# Side-chain changes in a nanobody against a DUF2442 domain-containing protein

The target was a DUF2442 domain-containing protein from Eubacteriales.

Target sequence: MVFGRHTMETILKAVTPLLDYRLALTFRNGSSAVVNMERRVRTLRFARLASPQVFSSVKADGDKVVWQDGGMSFGVYFHELLDAMLME

Starting nanobody (VHH), numbered sequentially rather than by an antibody scheme: EVQLVESGGGLVQPGGSLRLSCAASGSISNSLVMAWYRQAPGKGRELVAGIYLGGVIKYADSVKGRFTISRDNAKNTLYLQMNSLRPEDTAVYYCAFLKISRSSGAVSTYWGQGTLVTVSS

The predicted pose of the binder on its target:
């Protein structure tokens, strides 16, 4: 359970793949960000993103960022992705 | 460039309290994450508490109920109120921000230098 959750269950509105392992994120408060996943692709958890087909399948699913690898999906909670970026 | 400077660390007895501050050289309102991490001797850095875009706050299980993260956007400062301190809270505490560039939307990471907290009888 996430503290502070109330009527605003997700802030993440959309995720769009860009070139060079970047993601365009849009948020429900009207702001946006560009996240560089290049270092994440070098980790075990996200190694599958090295495939262009997998990378480009990205979408927002509630508070998760999800990809498709063949017939299987995998993902990360948005907050977990941000925690991972901080630790790089 | 944003610089982060922690202060408020020191030596305190078990059961005591400290308030840490992290002063930012620029606005903190454009942050995806504002967080406190700590690193005890011989261990990796671990998340203590974070404020995420959208107002979500997360605490490590080991500090829930004892620590409170807060911010003052007008002063560009992040705080950590630490109550009921225990010897296992001994660590260097770091503030860290994940910020969106106003000009490009790109996301950058900033870390402070750390402030030492020692909890010992």
């Amino acid at each position: 359970m996430v503290f502070g959750r109330h009527t605003m269950e997700t802030i993440l509105k959309a995720v769009t793949p860009l070139l060079d392992y970047r993601l365009a994120l849009t948020f429900r408060n009207g702001s946006s960000a560009v996240v560089n996943m290049e270092r994440r692709v070098r980790t075990l958890r996200f190694a599958r993103l090295a495939s262009p087909q997998v990378f480009s399948s990205v979408k927002a699913d509630g508070d998760k960022v999800v990809w498709q690898d063949g017939g299987m999906s995998f993902g990360v909670y948005f907050h977990e992705l941000l925690d991972a970026m901080l630790m790089e | 460039e944003v610089q982060l400077v922690e202060s408020g660390g020191g030596l305190v007895q078990p059961g005591g309290s400290l308030r840490l501050s992290c002063a930012a050289s620029g606005s903190i309102s454009n942050s995806l994450v504002m967080a406190w991490y700590r690193q005890a001797p011989g261990k990796g850095r671990e998340l203590v508490a974070g404020i995420y875009l959208g107002g979500v706050i997360k605490y490590a299980d080991s500090v829930k109920g004892r620590f409170t993260i807060s911010r003052d956007n007008a002063k560009n400062t992040l705080y950590l109120q630490m109550n009921s301190l225990r010897p296992e809270d001994t660590a260097v505490y770091y503030c860290a921000f994940l910020k969106i560039s106003r000009s490009s939307g790109a996301v950058s990471t900033y870390w402070g230098q750390g402030t030492l907290v020692t909890v010992s009888s």

All structures and binding effects described here were predicted by computation, and none was measured.

## The CDR3 strand contact and the CDR2 edge

In step 1, changing binder Gly105 to Leu in CDR3 improved predicted binding. Gly105 had made a backbone-to-backbone hydrogen bond with Val34, in a strand of the target. Leucine kept that bond and laid its side chain against target Ser32 and Ala33. The gain probably came from covering this surface with a shape that left the backbone pairing intact. The Leu105 variant became the baseline, the best design so far and the one on which the next change was made.

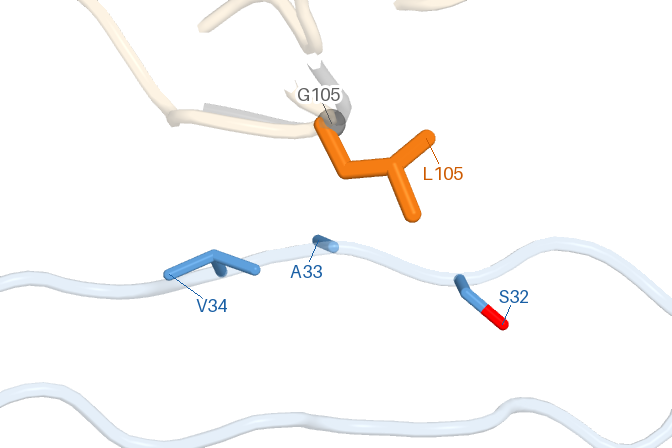
Binder Gly105 to Leu is shown with the old residue in gray, the new side chain in orange, and target Ser32, Ala33 and Val34 in blue. Dashes in these pictures mark polar contacts in a single prediction; the discussion ignores those that don't recur across predictions.

In step 2, a binder given Val56 to Arg in CDR2 was expected to bind about as well as the baseline. Both side chains rested against target His79. The longer, charged arginine found no new partner, which may explain why it added nothing, and Val56 was kept.

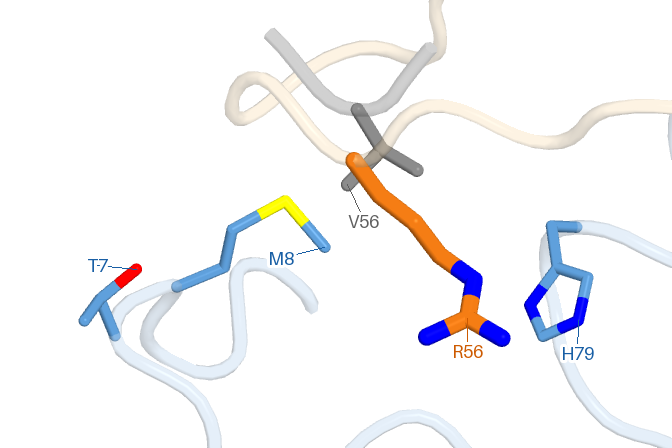
Binder Val56 to Arg is shown near target Thr7, Met8 and His79.

## Nonpolar contacts around target Leu82

Step 3 combined Val33 to Ile in CDR1 with Leu105 to Ile in CDR3, and the variant was predicted to be a far weaker binder than the baseline. Binder Ile33 met target Leu82 and Leu86, as valine had. Ile105 touched target Ser32 and Val34 but lost both the Ala33 contact and the backbone hydrogen bond, while binder Leu53 gained a contact with target Asn29. Isoleucine branches close to the backbone and may have disturbed the strand pairing, although crowding at position 33 could also have contributed. Neither change was kept.

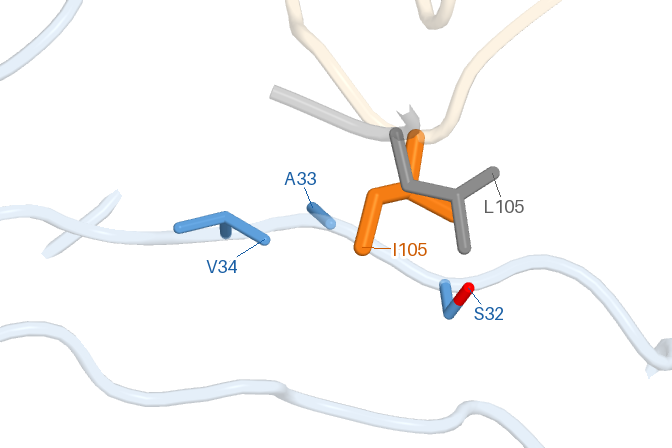
Binder Leu105 to Ile is shown beside target Ser32, Ala33 and Val34.

With Leu32 to Ala in CDR1 and Tyr52 to Ile in CDR2, the modelled complex in step 4 was far less stable. In the baseline, binder Leu32 lay against target Phe27 and Leu82, and Tyr52 contacted target His79 and Asp83, forming a hydrogen bond with the latter. The variant could not be placed reliably on the target, so its contacts were unknown. Losing nonpolar bulk at one site and a hydrogen-bonding ring at the other could each have been costly. The baseline stood.

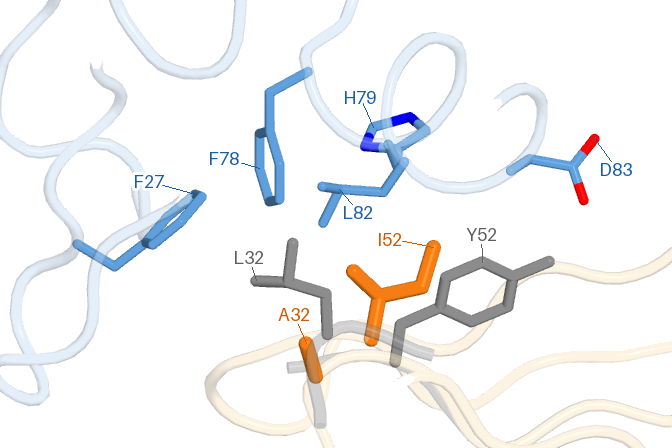
Binder Leu32 to Ala and Tyr52 to Ile are shown with target Phe27, Phe78, His79, Leu82 and Asp83.

Following Gly54 to His in CDR2 and Leu98 to Met in CDR3 in step 5, predicted affinity decreased. Binder Gly54 had only grazed target Ile11, whereas histidine contacted Ile11 and Asn29 and formed a hydrogen bond with Asn29. Met98 retained leucine's contacts with target Leu82, Met85 and Leu86, and binder Val107 shifted from target Met85 to Val35. These contacts did not readily explain the loss, though flexible methionine may have fitted the helix less well than leucine. Both changes were dropped.

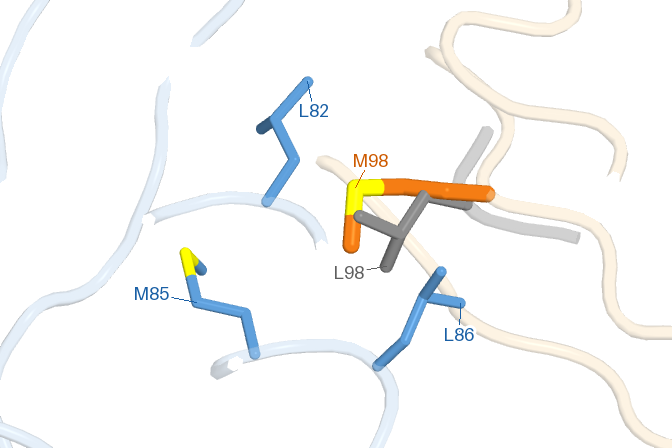
Binder Leu98 to Met is shown against target Leu82, Met85 and Leu86.

## The loops facing target Val34, Ile11 and the helix

In step 6, Ser104 to Thr in CDR3 left predicted binding comparable to the baseline. Either binder residue only brushed target Val34, so the added methyl group apparently had little to interact with. Ser104 was retained.

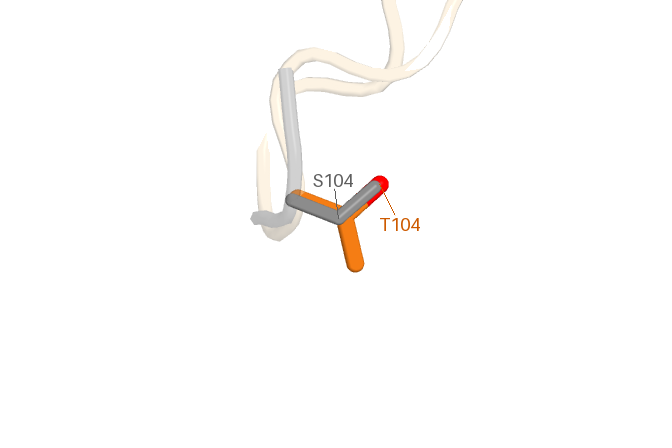
Binder Ser104 to Thr is shown with no target residue near enough to be drawn.

Introducing Val107 to Pro into CDR3 in step 7 impaired predicted binding. Proline preserved the contact with target Met85 but lost valine's backbone hydrogen bond with target Val34, and binder Leu105 no longer reached target Ala33. Proline has no backbone amide hydrogen to donate and restricts the chain's conformation, so it probably weakened the pairing with the target strand. Val107 stayed.

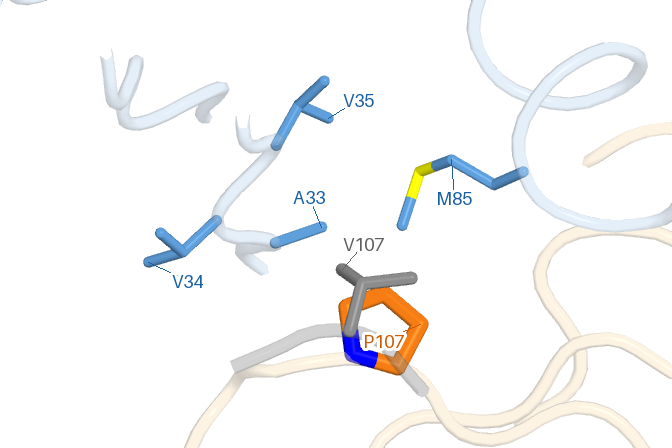
Binder Val107 to Pro is shown with target Ala33, Val34, Val35 and Met85.

Given Leu53 to Tyr and Gly54 to Trp in CDR2, the binder in step 8 was expected to bind much as before. Tyr53 exchanged leucine's nonpolar contacts with target Ile11 and Phe27 for a hydrogen bond to target Asn29. Trp54 spread across target Ile11, Phe78, His79 and Leu82, where glycine had made almost no contact, and binder Val107 gained target Val35. Gains at position 54 may have offset losses at 53, but the two were not tested separately. The broader contact brought no net benefit, and the baseline was unchanged.

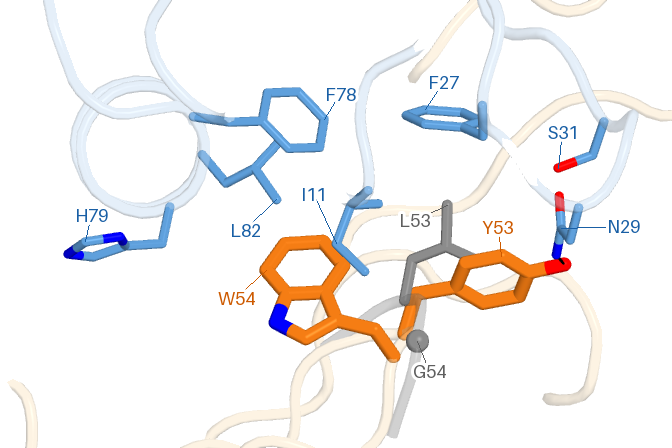
Binder Leu53 to Tyr and Gly54 to Trp are shown among target Ile11, Phe27, Asn29, Phe78, His79 and Leu82.

Relative to the baseline, the step 9 variant, with Ser104 to Gly and Leu105 to Phe in CDR3, was predicted to be much the weaker binder. Gly104 only skimmed target Ser32, Ala33 and Val34. Phe105 lost leucine's contacts with target Ser32 and Ala33, along with the backbone hydrogen bond, and scarcely reached Val34. The rigid ring may have fitted poorly, or the neighboring glycine may have loosened the loop. Neither change was carried forward.

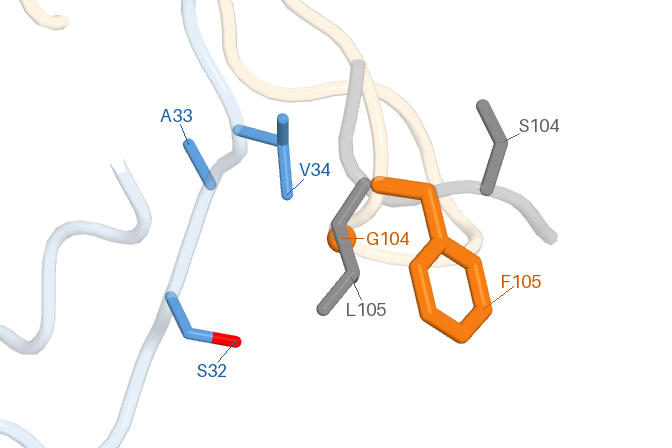
Binder Ser104 to Gly and Leu105 to Phe are shown beside target Ser32, Ala33 and Val34.

When the binder acquired Val56 to Pro and Lys58 to Glu in CDR2 in step 10, the modelled complex became far less stable. Position 56 moved from target His79 to Thr7 and Ile11. Lys58 had only lightly touched target His79 and Asp83 in this baseline, and Glu58 lay against target Val2 instead. Binder Tyr52 lost its contact and hydrogen bond with target Asp83, and Leu53 lost target Ile11. New contacts from binder Arg45, Tyr52 and Trp111 to target Met87, Met8 and Leu86, respectively, did not compensate. Repulsion between Glu58 and target Asp83, or a loop reshaped by proline, could have displaced CDR2. The pair was discarded.

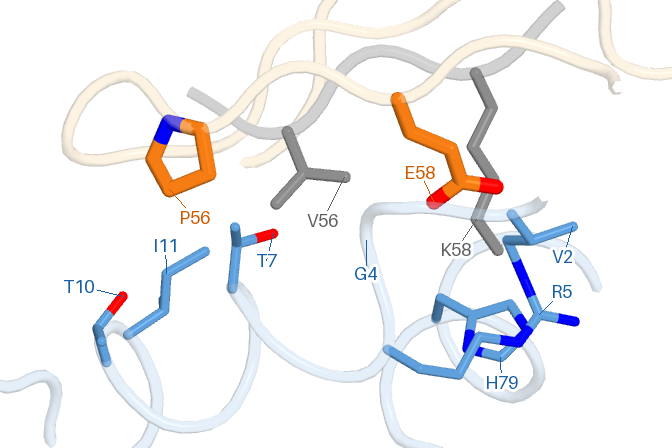
Binder Val56 to Pro and Lys58 to Glu are shown with target residues including Val2, Thr7, Ile11 and His79.

After Val33 to Asp in CDR1 and Leu105 to Val in CDR3 in step 11, predicted affinity fell sharply. No dependable arrangement of the complex emerged, so any explanation rested on the old contacts. Binder Val33 had sat against target Leu82 and Leu86, a nonpolar site where burying a charge would probably be costly. The shorter Val105 might also have failed to reproduce leucine's fit along target Ser32, Ala33 and Val34. The baseline kept Val33 and Leu105.

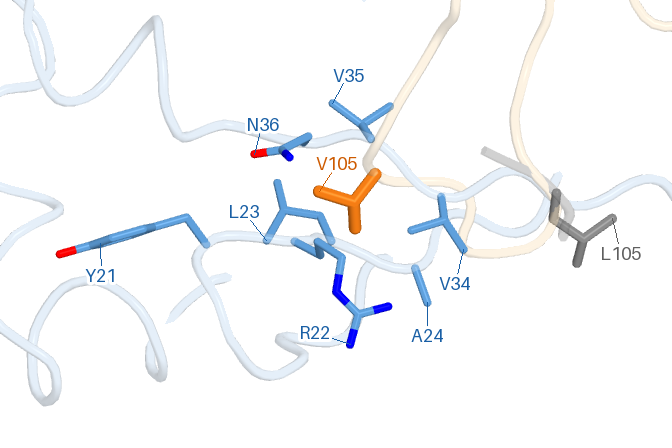
Binder Leu105 to Val is shown with the variant laid onto the earlier design's pose, near target residues including Arg22, Val34 and Val35.

## Charged side chains and their neighbors

In step 12, Ala106 to Glu and Thr109 to Ala in CDR3 gave better predicted binding. Binder Ala106 had hardly touched target Val34, whereas glutamate lay against it and formed a salt bridge with target Arg22. Ala109 kept threonine's contact with target Leu86. Elsewhere, binder Leu105 lost target Ala33, and Val107 lost target Met85. The new charge pair was a plausible source of the gain, but a small nonpolar residue might also have suited Leu86, and neither change was tested alone. Both entered the baseline.

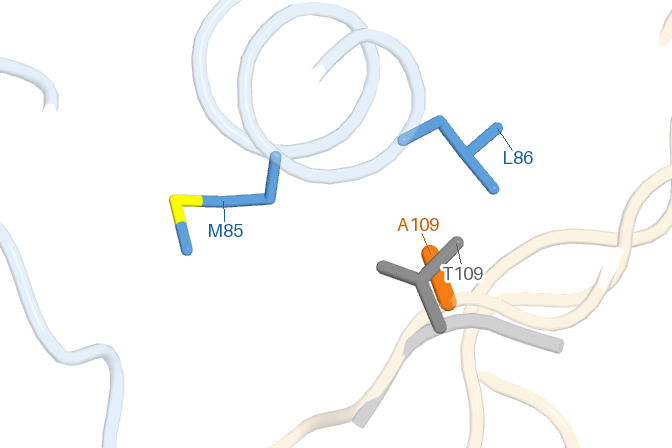
Binder Thr109 to Ala is shown beside target Met85 and Leu86.

Introduced together into CDR2 in step 13, Leu53 to Ile and Lys58 to Arg improved predicted binding. Ile53 held the same nonpolar partners, target Ile11 and Phe27. Lys58 formed a salt bridge with target Asp83 in this baseline, whereas arginine lay along target His79 and formed a hydrogen bond with it. Binder Val56 gained target Met8, and Leu105 regained target Ala33. Isoleucine's shape, arginine's longer reach or both may have seated the loop better. The two changes were carried forward.

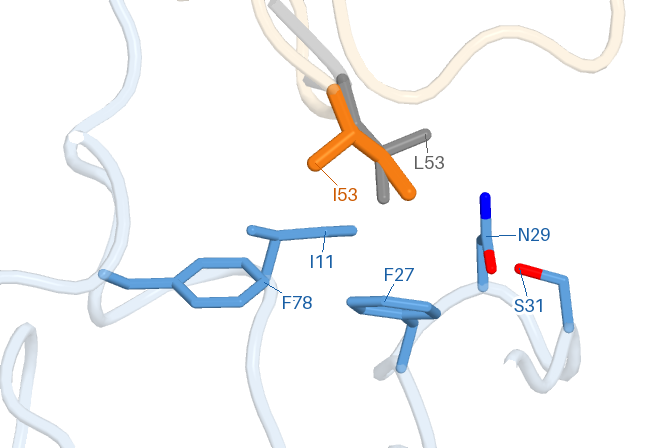
Binder Leu53 to Ile is shown with target Ile11, Phe27, Asn29, Ser31 and Phe78.

## The nonpolar center and its rim

In step 14, a binder carrying Leu32 to Val in CDR1 and Phe97 to Ile in CDR3 was expected to bind about as well as the baseline. Val32 kept target Leu82 but no longer reached Phe27, and position 97 remained at the margin of target Leu86. Binder Val56 exchanged target Met8 for Ile11, Glu106 added packing against target Arg22, and Ile53 and Leu105 lost target Ile11 and Ser32, respectively. These shifts apparently balanced, suggesting some tolerance for smaller nonpolar residues here. Neither change was adopted.

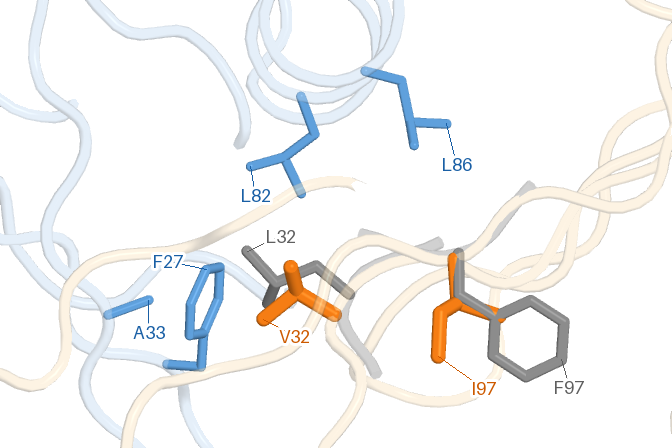
Binder Leu32 to Val and Phe97 to Ile are shown with target Phe27, Ala33, Leu82 and Leu86.

The step 15 variant, Val56 to Ala in CDR2, was predicted to be about as good a binder as the baseline. Valine had by then come to rest against target His6, Thr7 and Met8, while alanine made no lasting contact. Binder Glu106 again added packing against target Arg22. As in step 2, the contacts at position 56 seemed to contribute little. Val56 remained.

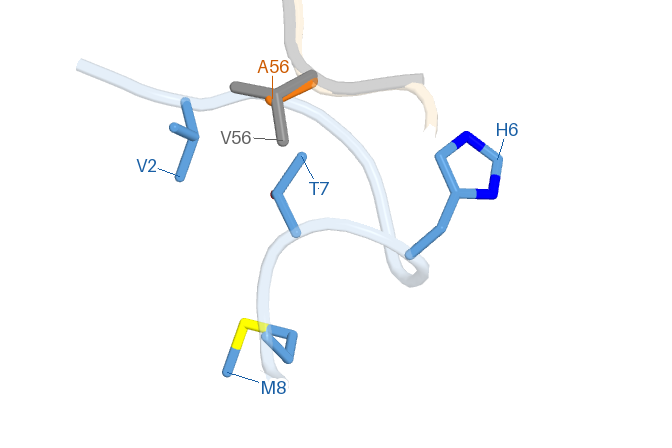
Binder Val56 to Ala is shown near target Val2, His6, Thr7 and Met8.

With Leu98 to Met and Ser104 to Thr in CDR3, the modelled complex in step 16 was less stable. Met98 still contacted target Leu82, Met85 and Leu86, and Thr104 stayed at the fringe of target Val34. Binder Ile53 exchanged target Ile11 for Phe78, Val56 lost target Met8, and Leu105 lost target Ser32. Because Ser104 to Thr alone had been neutral on an earlier baseline, methionine was the likelier cause, consistent with step 5. It may have fitted the same partners less snugly than leucine. Both changes were dropped.

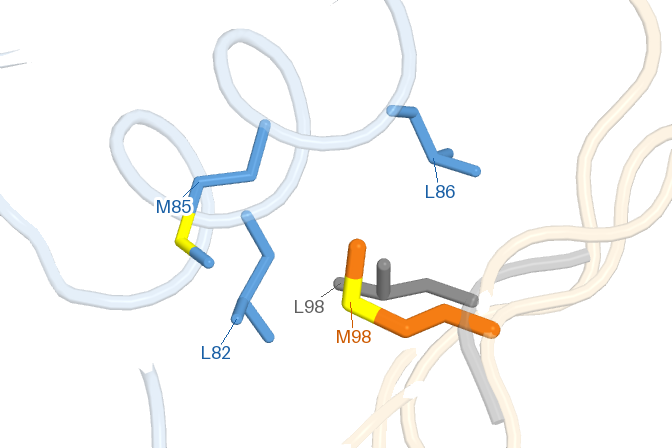
Binder Leu98 to Met is shown facing target Leu82, Met85 and Leu86.

## The interface as a whole

The best design was the baseline reached in step 13, carrying Leu53 to Ile, Lys58 to Arg, Gly105 to Leu, Ala106 to Glu and Thr109 to Ala. It was predicted to bind far better than the starting nanobody, and its interface was modelled with confidence.

Final sequence: EVQLVESGGGLVQPGGSLRLSCAASGSISNSLVMAWYRQAPGKGRELVAGIYIGGVIRYADSVKGRFTISRDNAKNTLYLQMNSLRPEDTAVYYCAFLKISRSSLEVSAYWGQGTLVTVSS

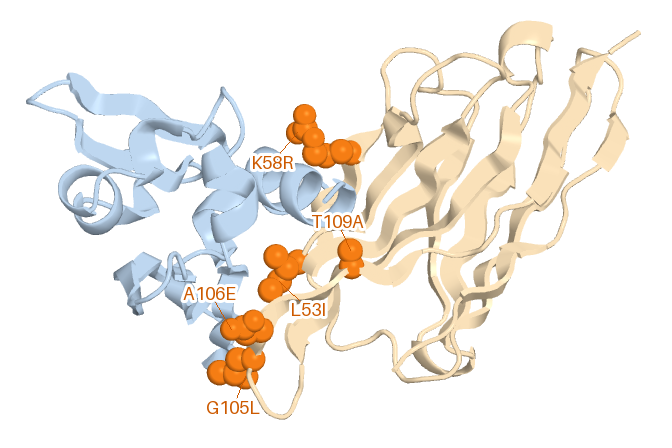
The whole final complex is shown with the target in pale blue, the binder in pale orange, and the side chains that differ from the start as orange spheres.

The predictions favored a binder that covered the target's helical Leu82, Met85, Leu86 and Met87 with nonpolar and aromatic side chains, supplied by Leu32, Val33, Tyr37, Leu98, Ala109 and Trp111. In CDR2, they favored Tyr52 hydrogen-bonded to target Asp83, together with a branched nonpolar residue at 53 against target Ile11 and Phe27 and arginine at 58 against target His79. Along the target strand, they favored backbone hydrogen bonds from binder positions 105 and 107 to Val34, with leucine at 105 the only gain traced to a single change. Glutamate at 106, facing target Arg22, was favored in combination with alanine at 109.

Binder position 56 tolerated arginine or alanine, and 104 tolerated threonine, without predicted benefit. The predictions disfavored proline at 107 and probably methionine at 98. The largest losses came from paired changes, so their warnings were less specific: replacing Leu105 with Ile, Val or Phe while also altering 33 or 104, shrinking Leu32 while removing the Tyr52 ring, and combining proline at 56 with an acid at 58.